# An antibody Fv against a cupin domain-containing protein

The target, a cupin domain-containing protein: MESSEATPTPPVTPTERETLADLEGTPHSRVFEGEPQTIRLTLGAGERVPPHQHPDRQIVFHLLEGRVDVTLDETVYEVTAGEAVRFDGNQDISPEALEDSTALLVLAPRAAES

The starting Fv: VH: EVQLQQSGPELVKPGASVKVSCKASGYTNDMRNTYWVKQSHGKSLEWIGYIYPDYGKASYNQKFKGKATLTVDKSSSTAFMHLNSLTSEDSAVYYCARDGFRPKDEEDYWGQGTSVTVSS VL: DIVLTQSPASLAVSLGQRATISCKASQSLEDDFIYYLNWYQQKPGQPPKLLIYAGSRLASAIPARFSGSGSGTDFTLNIHPVQEEDAATYYCQQFLSRPRTFGGGTKLEIK

The two are predicted to dock like this:
């Protein structure tokens, strides 16, 4: 039969809570399992993640502590504690910590183009 | 183009100290970190530590704490490694290097090496 | 410290053939599908030269006859076809955790 004229409201997903300092794993620790993908990035001074991509994602990189150079393709962005940077995952991404650093990353799926 | 030029070879007595320099040249403000690596004759490479010019703070491999001291002079784009209380175990070639992991230029930059020989 | 064990310690390979070098880590070098292992070439009297980064990616200006593979604790460098200028010592190096560490090296001779 035909569909209704209104899309029903999705059910509420359960609320999750985490203490970032309690998570295991470095450099990356997944904070929550579902969407939006949420990751704690921990890098000691001089450590780096090699160039990589997150296809079809938009990324919020929020530096909680330290100092990180985030290289996006050919451009280096200096990020200091308290700053947030939003960028596209369809490019080469390589963070390098200048100090012991902790960042929170949210990787949102890109909305379909209409 | 970034080039790393190290100071010349050192022949020293046990108990002495040496200071190895590593001068960066090239048309850029991109001297971020400088790594130091030891290579003893016939042996593999050992990571000593690194230092950032803007930060001035060094981080060391625990093996080299107390042996090596890393400093920078940002105005001359020169990094330094000071080795104290030298013994024959410190005889090696020492390299300075920096990562060049930029999107188009995944390449390390290394100095030519500085030979340190501790003769008894 | 993460220990890297290379094998073989040396090998002799005929011109045009394949050289295969193994690097085994004391713990996984994989984090979030990213591989924290590099390969370096070093000729006598020269500093090391980066060949492969992040397990399998070619460094700038490195010929495609060099390739890297592997995951977890087991990584491999392949050189095919081997050329005269490939005579050198090859090192793997991890950068997952401090301090960065190197393998013991593998000497490649052309014969």
């Amino acid at each position: 039969m035909e569909s209704s004229e209104a899309t029903p409201t999705p059910p509420v997903t359960p609320t999750e809570r985490e203490t970032l300092a309690d998570l295991e794993g470095t450099p990356h620790s997944r904070v929550f399992e579902g969407e939006p993908q949420t990751i704690r990035l921990t890098l000691g001074a001089g450590e780096r993640v090699p160039p990589h991509q997150h296809p079809d994602r938009q990324i919020v990189f929020h530096l909680l502590e330290g100092r990180v150079d985030v290289t996006l393709d050919e451009t280096v962005y200096e990020v200091t504690a308290g700053e947030a940077v939003r960028f596209d995952g369809n490019q080469d991404i390589s963070p390098e910590a200048l100090e012991d650093s902790t960042a929170l990353l949210v990787l949102a799926p890109r909305a379909a183009e209409s | 183009e970034v080039q790393l030029q190290q100071s010349g070879p050192e022949l020293v007595k046990p108990g002495a100290s040496v200071k190895v320099s590593c001068k960066a040249s090239g048309y850029t403000n991109d001297m971020r970190n400088t790594y130091w690596v030891k290579q003893s004759h016939g042996k593999s490479l050992e990571w000593i530590g690194y230092i950032y010019p803007d930060y001035g703070k060094a981080s060391y491999n625990q093996k080299f704490k107390g042996k090596a001291t890393l400093t920078v002079d940002k105005s001359s784009s020169t990094a330094f490694m000071h080795l104290n209380s030298l013994t024959s175990e410190d005889s090696a070639v020492y390299y300075c290097a920096r990562d060049g992991f930029r999107p188009k230029d995944e390449e390390d930059y290394w100095g030519q090496g500085t030979s340190v020989t501790v003769s008894s | 410290d993460i220990v890297l064990t290379q094998s073989p310690a040396s090998l002799a390979v005929s011109l045009g053939q394949r050289a295969t070098i193994s690097c085994k880590a004391s713990q996984s070098l994989e984090d979030d599908f990213i591989y924290y292992l590099n390969w370096y070439q070093q000729k006598p009297g020269q500093p090391p030269k980066l060949l492969i980064y992040a397990g399998s990616r070619l460094a700038s200006a490195i010929p495609a006859r060099f390739s890297g593979s592997g995951s977890g604790t087991d990584f491999t460098l392949n050189i095919h076809p081997v050329q005269e200028e490939d005579a050198a010592t090859y090192y793997c190096q991890q950068f997952l955790s401090r301090p960065r560490t190197f393998g013991g090296g593998t000497k490649l001779e052309i014969k």

The site centred on a target loop running from Gly44 to His52. Pro27 and His28 lay on the side facing VL, while Asp69, Glu96 and Leu98 faced VH. Numbering is sequential along each chain, and residues without a VH or VL label belong to the target.

Every structure and outcome here was computed, and none was checked by experiment. Each mutant was compared with the reference, the best design up to that point.

## VL Tyr36 and VH Tyr55

The first mutant combined VH Phe101Ile with VL Tyr36Phe. The original phenylalanine rested on Arg48, and the tyrosine lay against Pro27, Val49 and Pro50. The pair was predicted to be tolerated. VH Ile101 made no lasting contact, but VL Phe36 kept the tyrosine's partners, suggesting that the hydroxyl was dispensable.

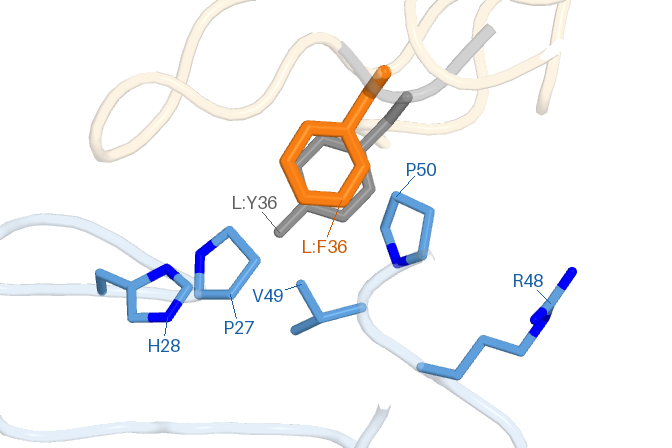
VL Tyr36Phe near Pro27, Val49 and Pro50, with the old side chain gray, the new one orange and target residues blue. These views use one predicted model apiece and draw its polar contacts as dashes; only those that persist from model to model count as bonds in the text.

VH Tyr55Thr and VH Pro103Gly replaced residues touching Leu98 and Glu99, and Thr71 and Glu74, respectively. The ranking was essentially unchanged. Both smaller residues only grazed the target, but a new salt bridge from VH Asp54 to Arg67 may have compensated.

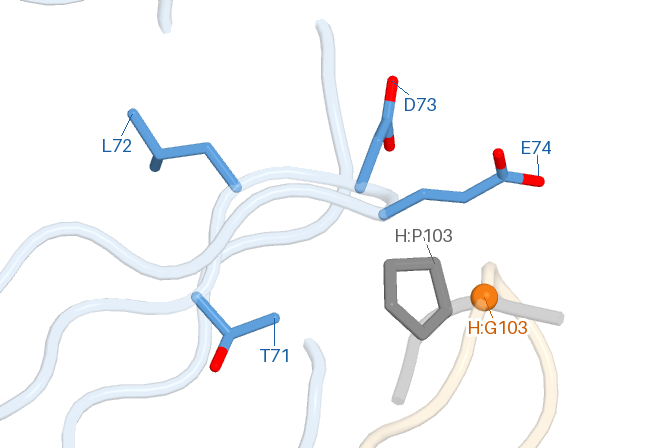
VH Pro103Gly beside Thr71, Asp73 and Glu74.

VH Tyr55Leu altered the same tyrosine, while VL Leu96Glu replaced a leucine lying against Pro27. This mutant ranked lower. The Fv shifted, leaving the new side chains just brushing Ala45 and Thr26, respectively. A carboxylate is a poor partner for a proline ring, though either change could have been responsible.

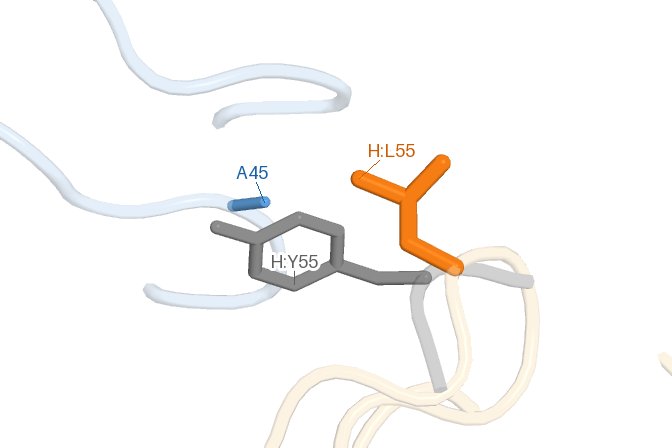
VH Tyr55Leu near Ala45, with the old binder laid onto the new pose.

VH Tyr55Gly removed the side chain covering Leu98 and Glu99, and VL Arg57His replaced a hydrogen-bond donor to the Pro51 backbone. Predicted affinity decreased. Neither new residue held a contact and the pose moved, perhaps because both chains had lost an anchor.

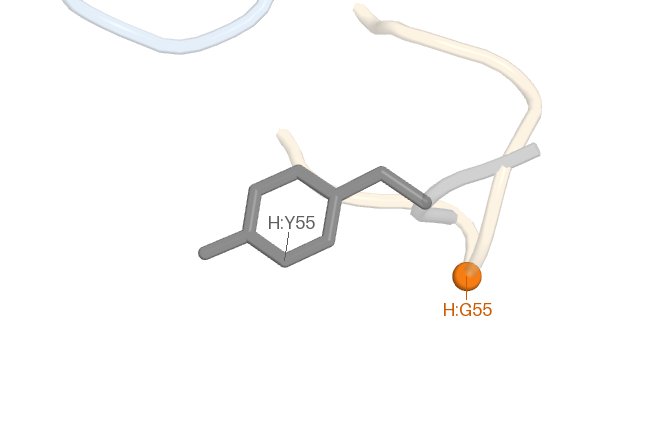
VH Tyr55Gly, with the old binder laid onto the new pose and no target residue close enough to draw.

## CDR-L1, CDR-H1 and neighbouring loops

VL Asp32Gly was paired with VL Arg100Lys. The aspartate had touched His28, and the arginine had hydrogen-bonded to the Gly46 backbone. The predicted effect was neutral. The glycine skimmed Arg30 and the lysine lost contact, but VL Phe33 settled against His28, Arg30 and Ile39, possibly offsetting those losses.

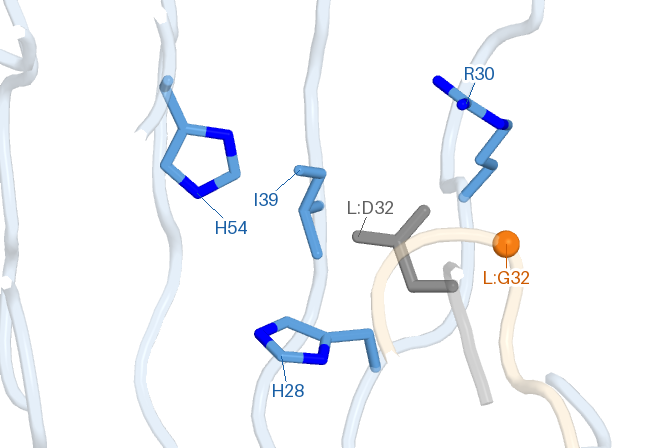
VL Asp32Gly near His28, Arg30 and Ile39.

VH Met31Arg changed a residue with no stable target contact, and VH Tyr52Val replaced a ring resting on Leu98. The combination was predicted to be advantageous and became the reference. VH Arg31 formed salt bridges with Asp69 and Glu78 and lay along Leu98, while VH Val52 met Ala45. VH Asp54 also paired with Arg67. Arginine plausibly suited this spot because its aliphatic stem could cover a leucine while its tip reached an acidic patch, though its contribution was not isolated.

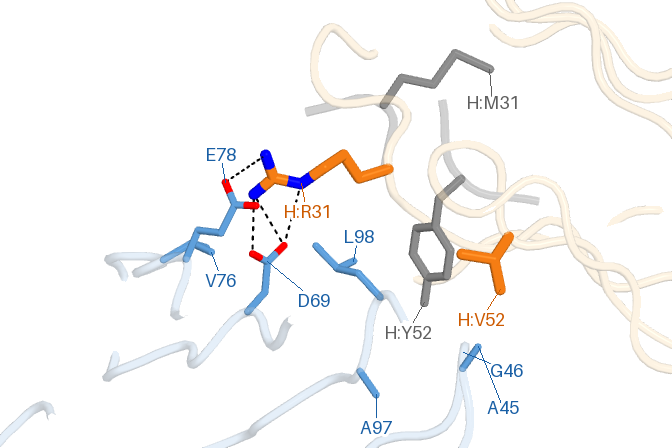
VH Met31Arg and VH Tyr52Val with Ala45, Asp69, Glu78 and Leu98.

VL Tyr36Gly removed the ring spanning Pro27, Val49 and Pro50, and VL Leu96Met changed another partner of Pro27. This mutant ranked far lower. The methionine still reached Pro27, whereas the glycine touched nothing consistently. Uncovering that nonpolar patch was the likelier cause.

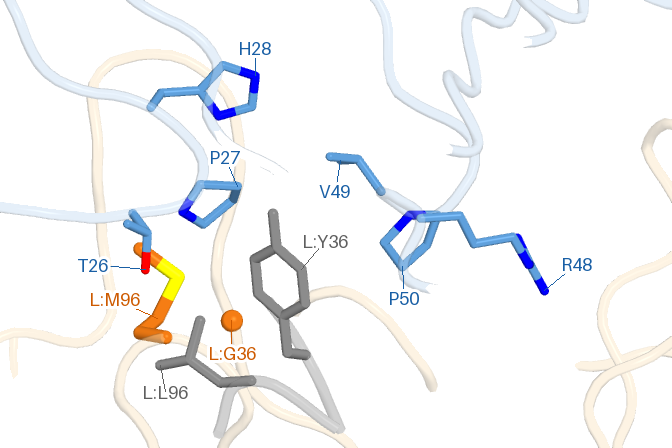
VL Tyr36Gly and VL Leu96Met around Pro27, Val49 and Pro50.

## The loop from Gly44 to His52

VH Glu106Trp replaced a salt-bridge partner of Arg48 in the reference, and VL Tyr36Ile again changed the ring over Pro27, Val49 and Pro50. Together they were predicted to be severely damaging. The tryptophan lay against Arg48, Pro50 and Pro51, but the isoleucine reached only Pro50. The added bulk apparently could not make up for a lost charge pair and a missing flat ring.

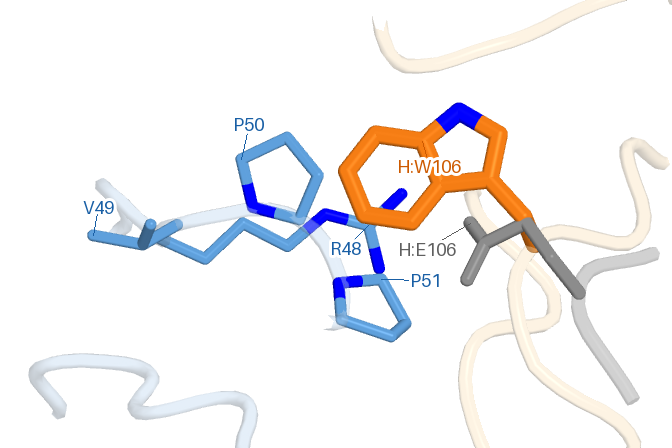
VH Glu106Trp beside Arg48, Pro50 and Pro51.

VH Tyr50Leu came with VH Glu106Asp. The tyrosine had covered Ala45 and Gly46 and hydrogen-bonded to the Ala45 backbone, and the glutamate had paired with Arg48. Predicted affinity increased, and this mutant became the reference. The leucine touched Gly46, and the aspartate kept the salt bridge. Elsewhere, VH Asn29 gained a hydrogen bond to Asp69 and VH Phe101 reached Pro50. The more compact side chains may have let neighbouring residues seat better.

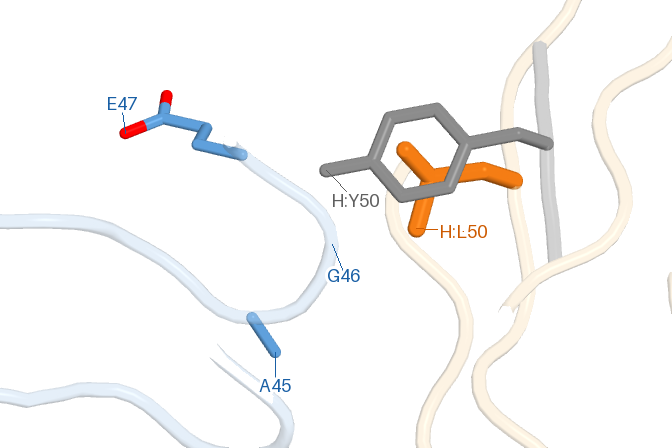
VH Tyr50Leu beside Ala45, Gly46 and Glu47.

VH Leu50Tyr restored the original residue opposite Gly46, while VH Tyr55Thr replaced a ring now touching Ala45 and Glu99. The pair was expected to hurt. VH Tyr50 regained its backbone hydrogen bond, but the threonine made only glancing contacts, and hydrogen bonds to Asp69 and Glu96 disappeared. Since the threonine had been tolerated earlier, this hinted at a preference for leucine at VH position 50, although the backgrounds differed.

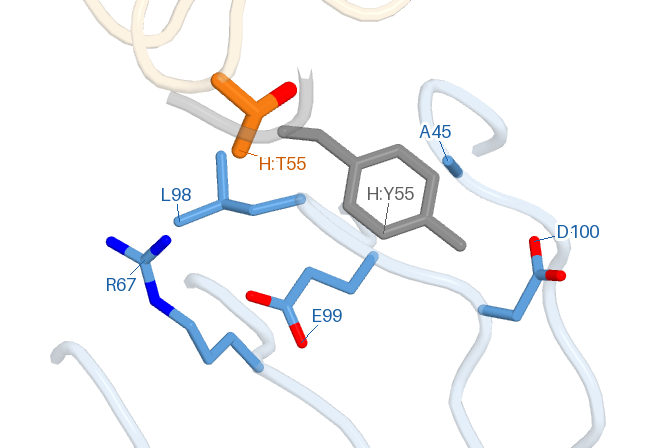
VH Tyr55Thr near Ala45, Arg67, Leu98 and Glu99.

VL Tyr36Trp and VL Tyr53Trp enlarged the rings over the Pro27, Val49 and Pro50 patch and over Pro51, respectively. The mutant ranked lower. Both tryptophans kept those contacts, and VL Trp53 added Pro50, so local packing did not explain the result. The larger rings may have disturbed VH, which lost hydrogen bonds to Asp69 and Glu96.

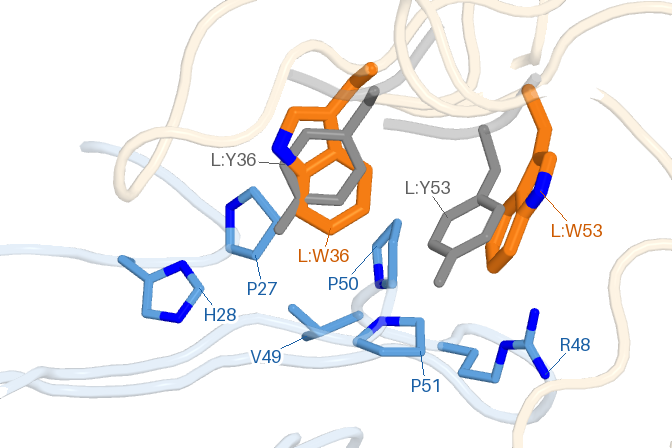
VL Tyr36Trp and VL Tyr53Trp with Pro27, Val49, Pro50 and Pro51.

VH Leu50Val and VL Leu96His replaced the leucines against Gly46 and Pro27. They were predicted to destabilize the complex greatly. The valine only brushed Ala45, and the histidine hardly reached Thr26 and Pro27. Valine was probably too short and histidine too polar or differently shaped, but their effects could not be separated.

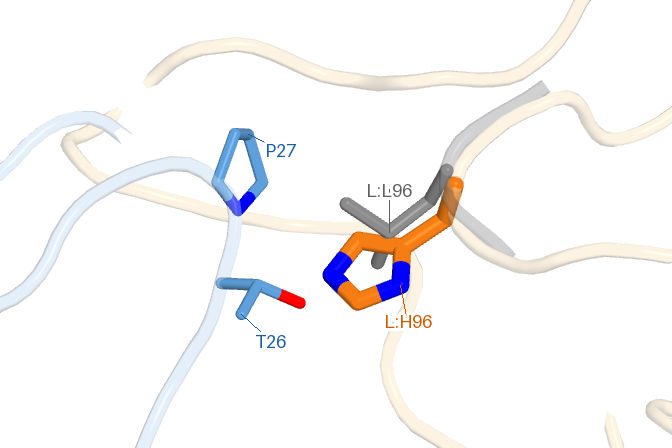
VL Leu96His near Thr26 and Pro27.

## The flanks of the central loop

VH Val52Phe enlarged a residue touching Ala45 and Leu98. Its companion, VL Asp31Pro, replaced an aspartate that touched Pro27 and hydrogen-bonded to both the backbone and side chain of His28. Predicted affinity fell sharply. The phenylalanine added contact with Gly46, but the proline lost hold of the target, and VH Arg31 lost packing against Glu78 and Leu98. Proline cannot supply aspartate's hydrogen bonds, and the new ring may also have crowded CDR-H1.

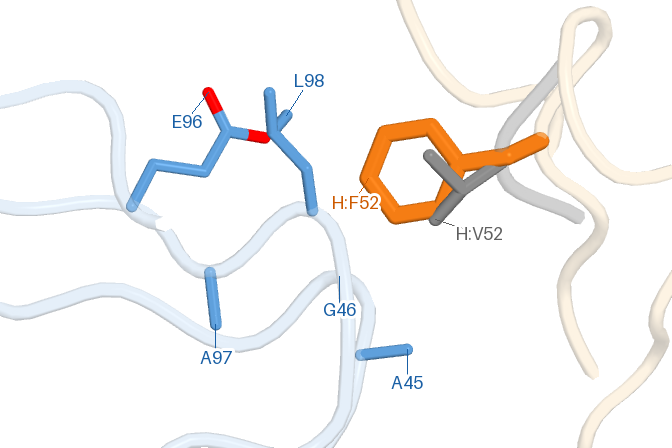
VH Val52Phe among Ala45, Gly46 and Leu98.

VH Asn33Arg changed a residue hydrogen-bonded to Glu96 and the Gly46 backbone, while VL Tyr36Lys replaced the ring over Pro27, Val49 and Pro50. The combination was predicted to be damaging. The arginine kept the backbone bond and formed a salt bridge with Glu96, but it sat close to the positive Arg48. The lysine reached only Pro50. Charge repulsion and reduced packing could both have contributed.

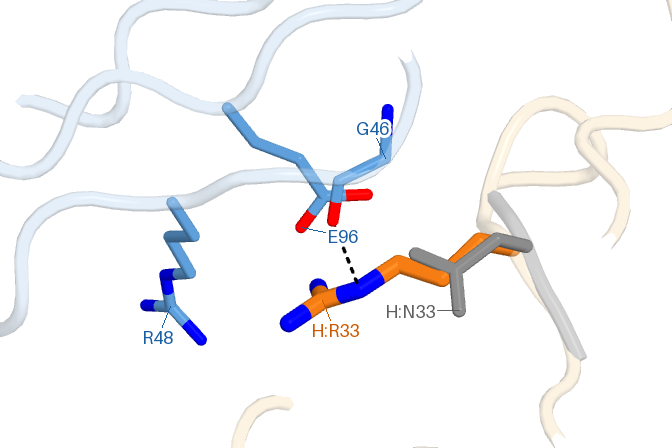
VH Asn33Arg with Gly46, Arg48 and Glu96.

VH Leu50Phe altered the Gly46 contact, and VL Tyr36Ser shrank the ring covering Pro27, Val49 and Pro50. This mutant ranked far below the reference. The phenylalanine covered Ala45 and Gly46, but the serine scarcely met Pro27, and VL Ile34 lost Pro50. As with glycine, an exposed nonpolar patch was a likely cause.

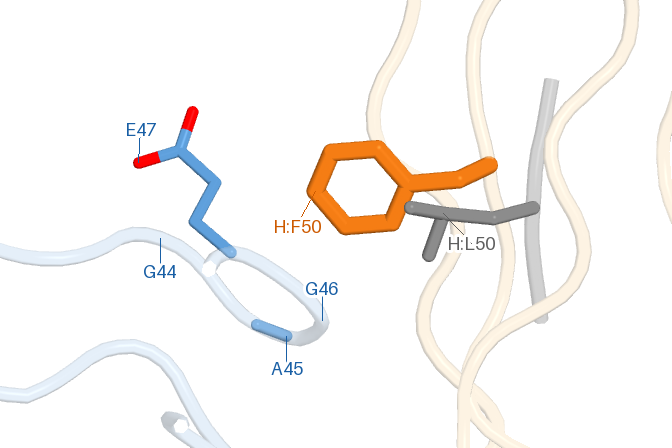
VH Leu50Phe against Ala45 and Gly46.

VL Arg57Ser replaced an arginine that bonded to the Pro51 backbone and now also paired with Asp92. VL Phe95Leu replaced a ring against Pro50. The changes were expected to hurt. Neither new residue maintained contact, probably because both lacked the reach of the originals.

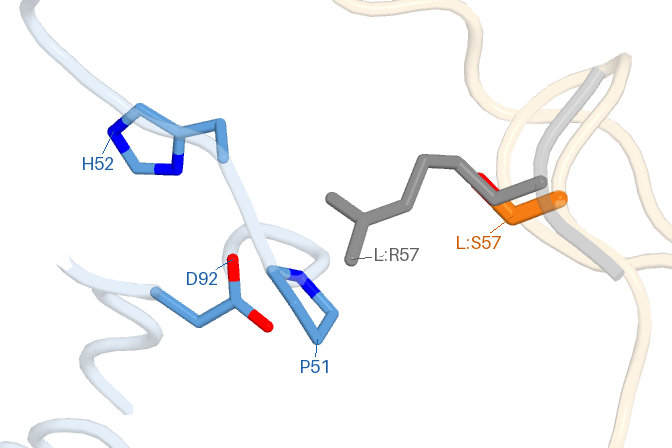
VL Arg57Ser near Pro51, His52 and Asp92.

## The whole interface

The best design carried VH Met31Arg, VH Tyr50Leu, VH Tyr52Val and VH Glu106Asp, with VL unchanged. It ranked far higher than the start, and its interface was predicted with confidence.

Its sequence: VH: EVQLQQSGPELVKPGASVKVSCKASGYTNDRRNTYWVKQSHGKSLEWIGLIVPDYGKASYNQKFKGKATLTVDKSSSTAFMHLNSLTSEDSAVYYCARDGFRPKDDEDYWGQGTSVTVSS VL: DIVLTQSPASLAVSLGQRATISCKASQSLEDDFIYYLNWYQQKPGQPPKLLIYAGSRLASAIPARFSGSGSGTDFTLNIHPVQEEDAATYYCQQFLSRPRTFGGGTKLEIK

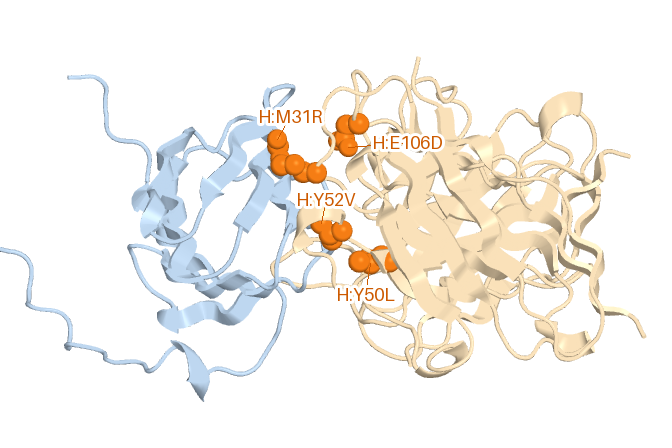
The final complex, with the target pale blue, the binder pale orange and side chains that differ from the start as orange spheres.

Because changes came in pairs, the preferences at single positions remain inferences. On the VL side, the predictions favored nonpolar cover for the target's prolines: a tyrosine-sized ring at VL 36, phenylalanine at VL 95 and leucine at VL 96. Phenylalanine was tolerated at VL 36, whereas every mutant with a nonaromatic residue or tryptophan there ranked lower. They also favored keeping VL Asp31 for His28 and VL Arg57 for Pro51 and Asp92.

On the VH side, the predictions favored matched charges: arginine at VH 31 for Asp69 and Glu78, and an acid at VH 106 for Arg48. Beside Ala45 and Gly46, they favored compact hydrophobic residues, leucine at VH 50 and valine at VH 52, with tyrosine the safest choice at VH 55. The models argued against uncovering the proline patch, placing extra positive charge beside Arg48, and adding bulk merely to gain contacts.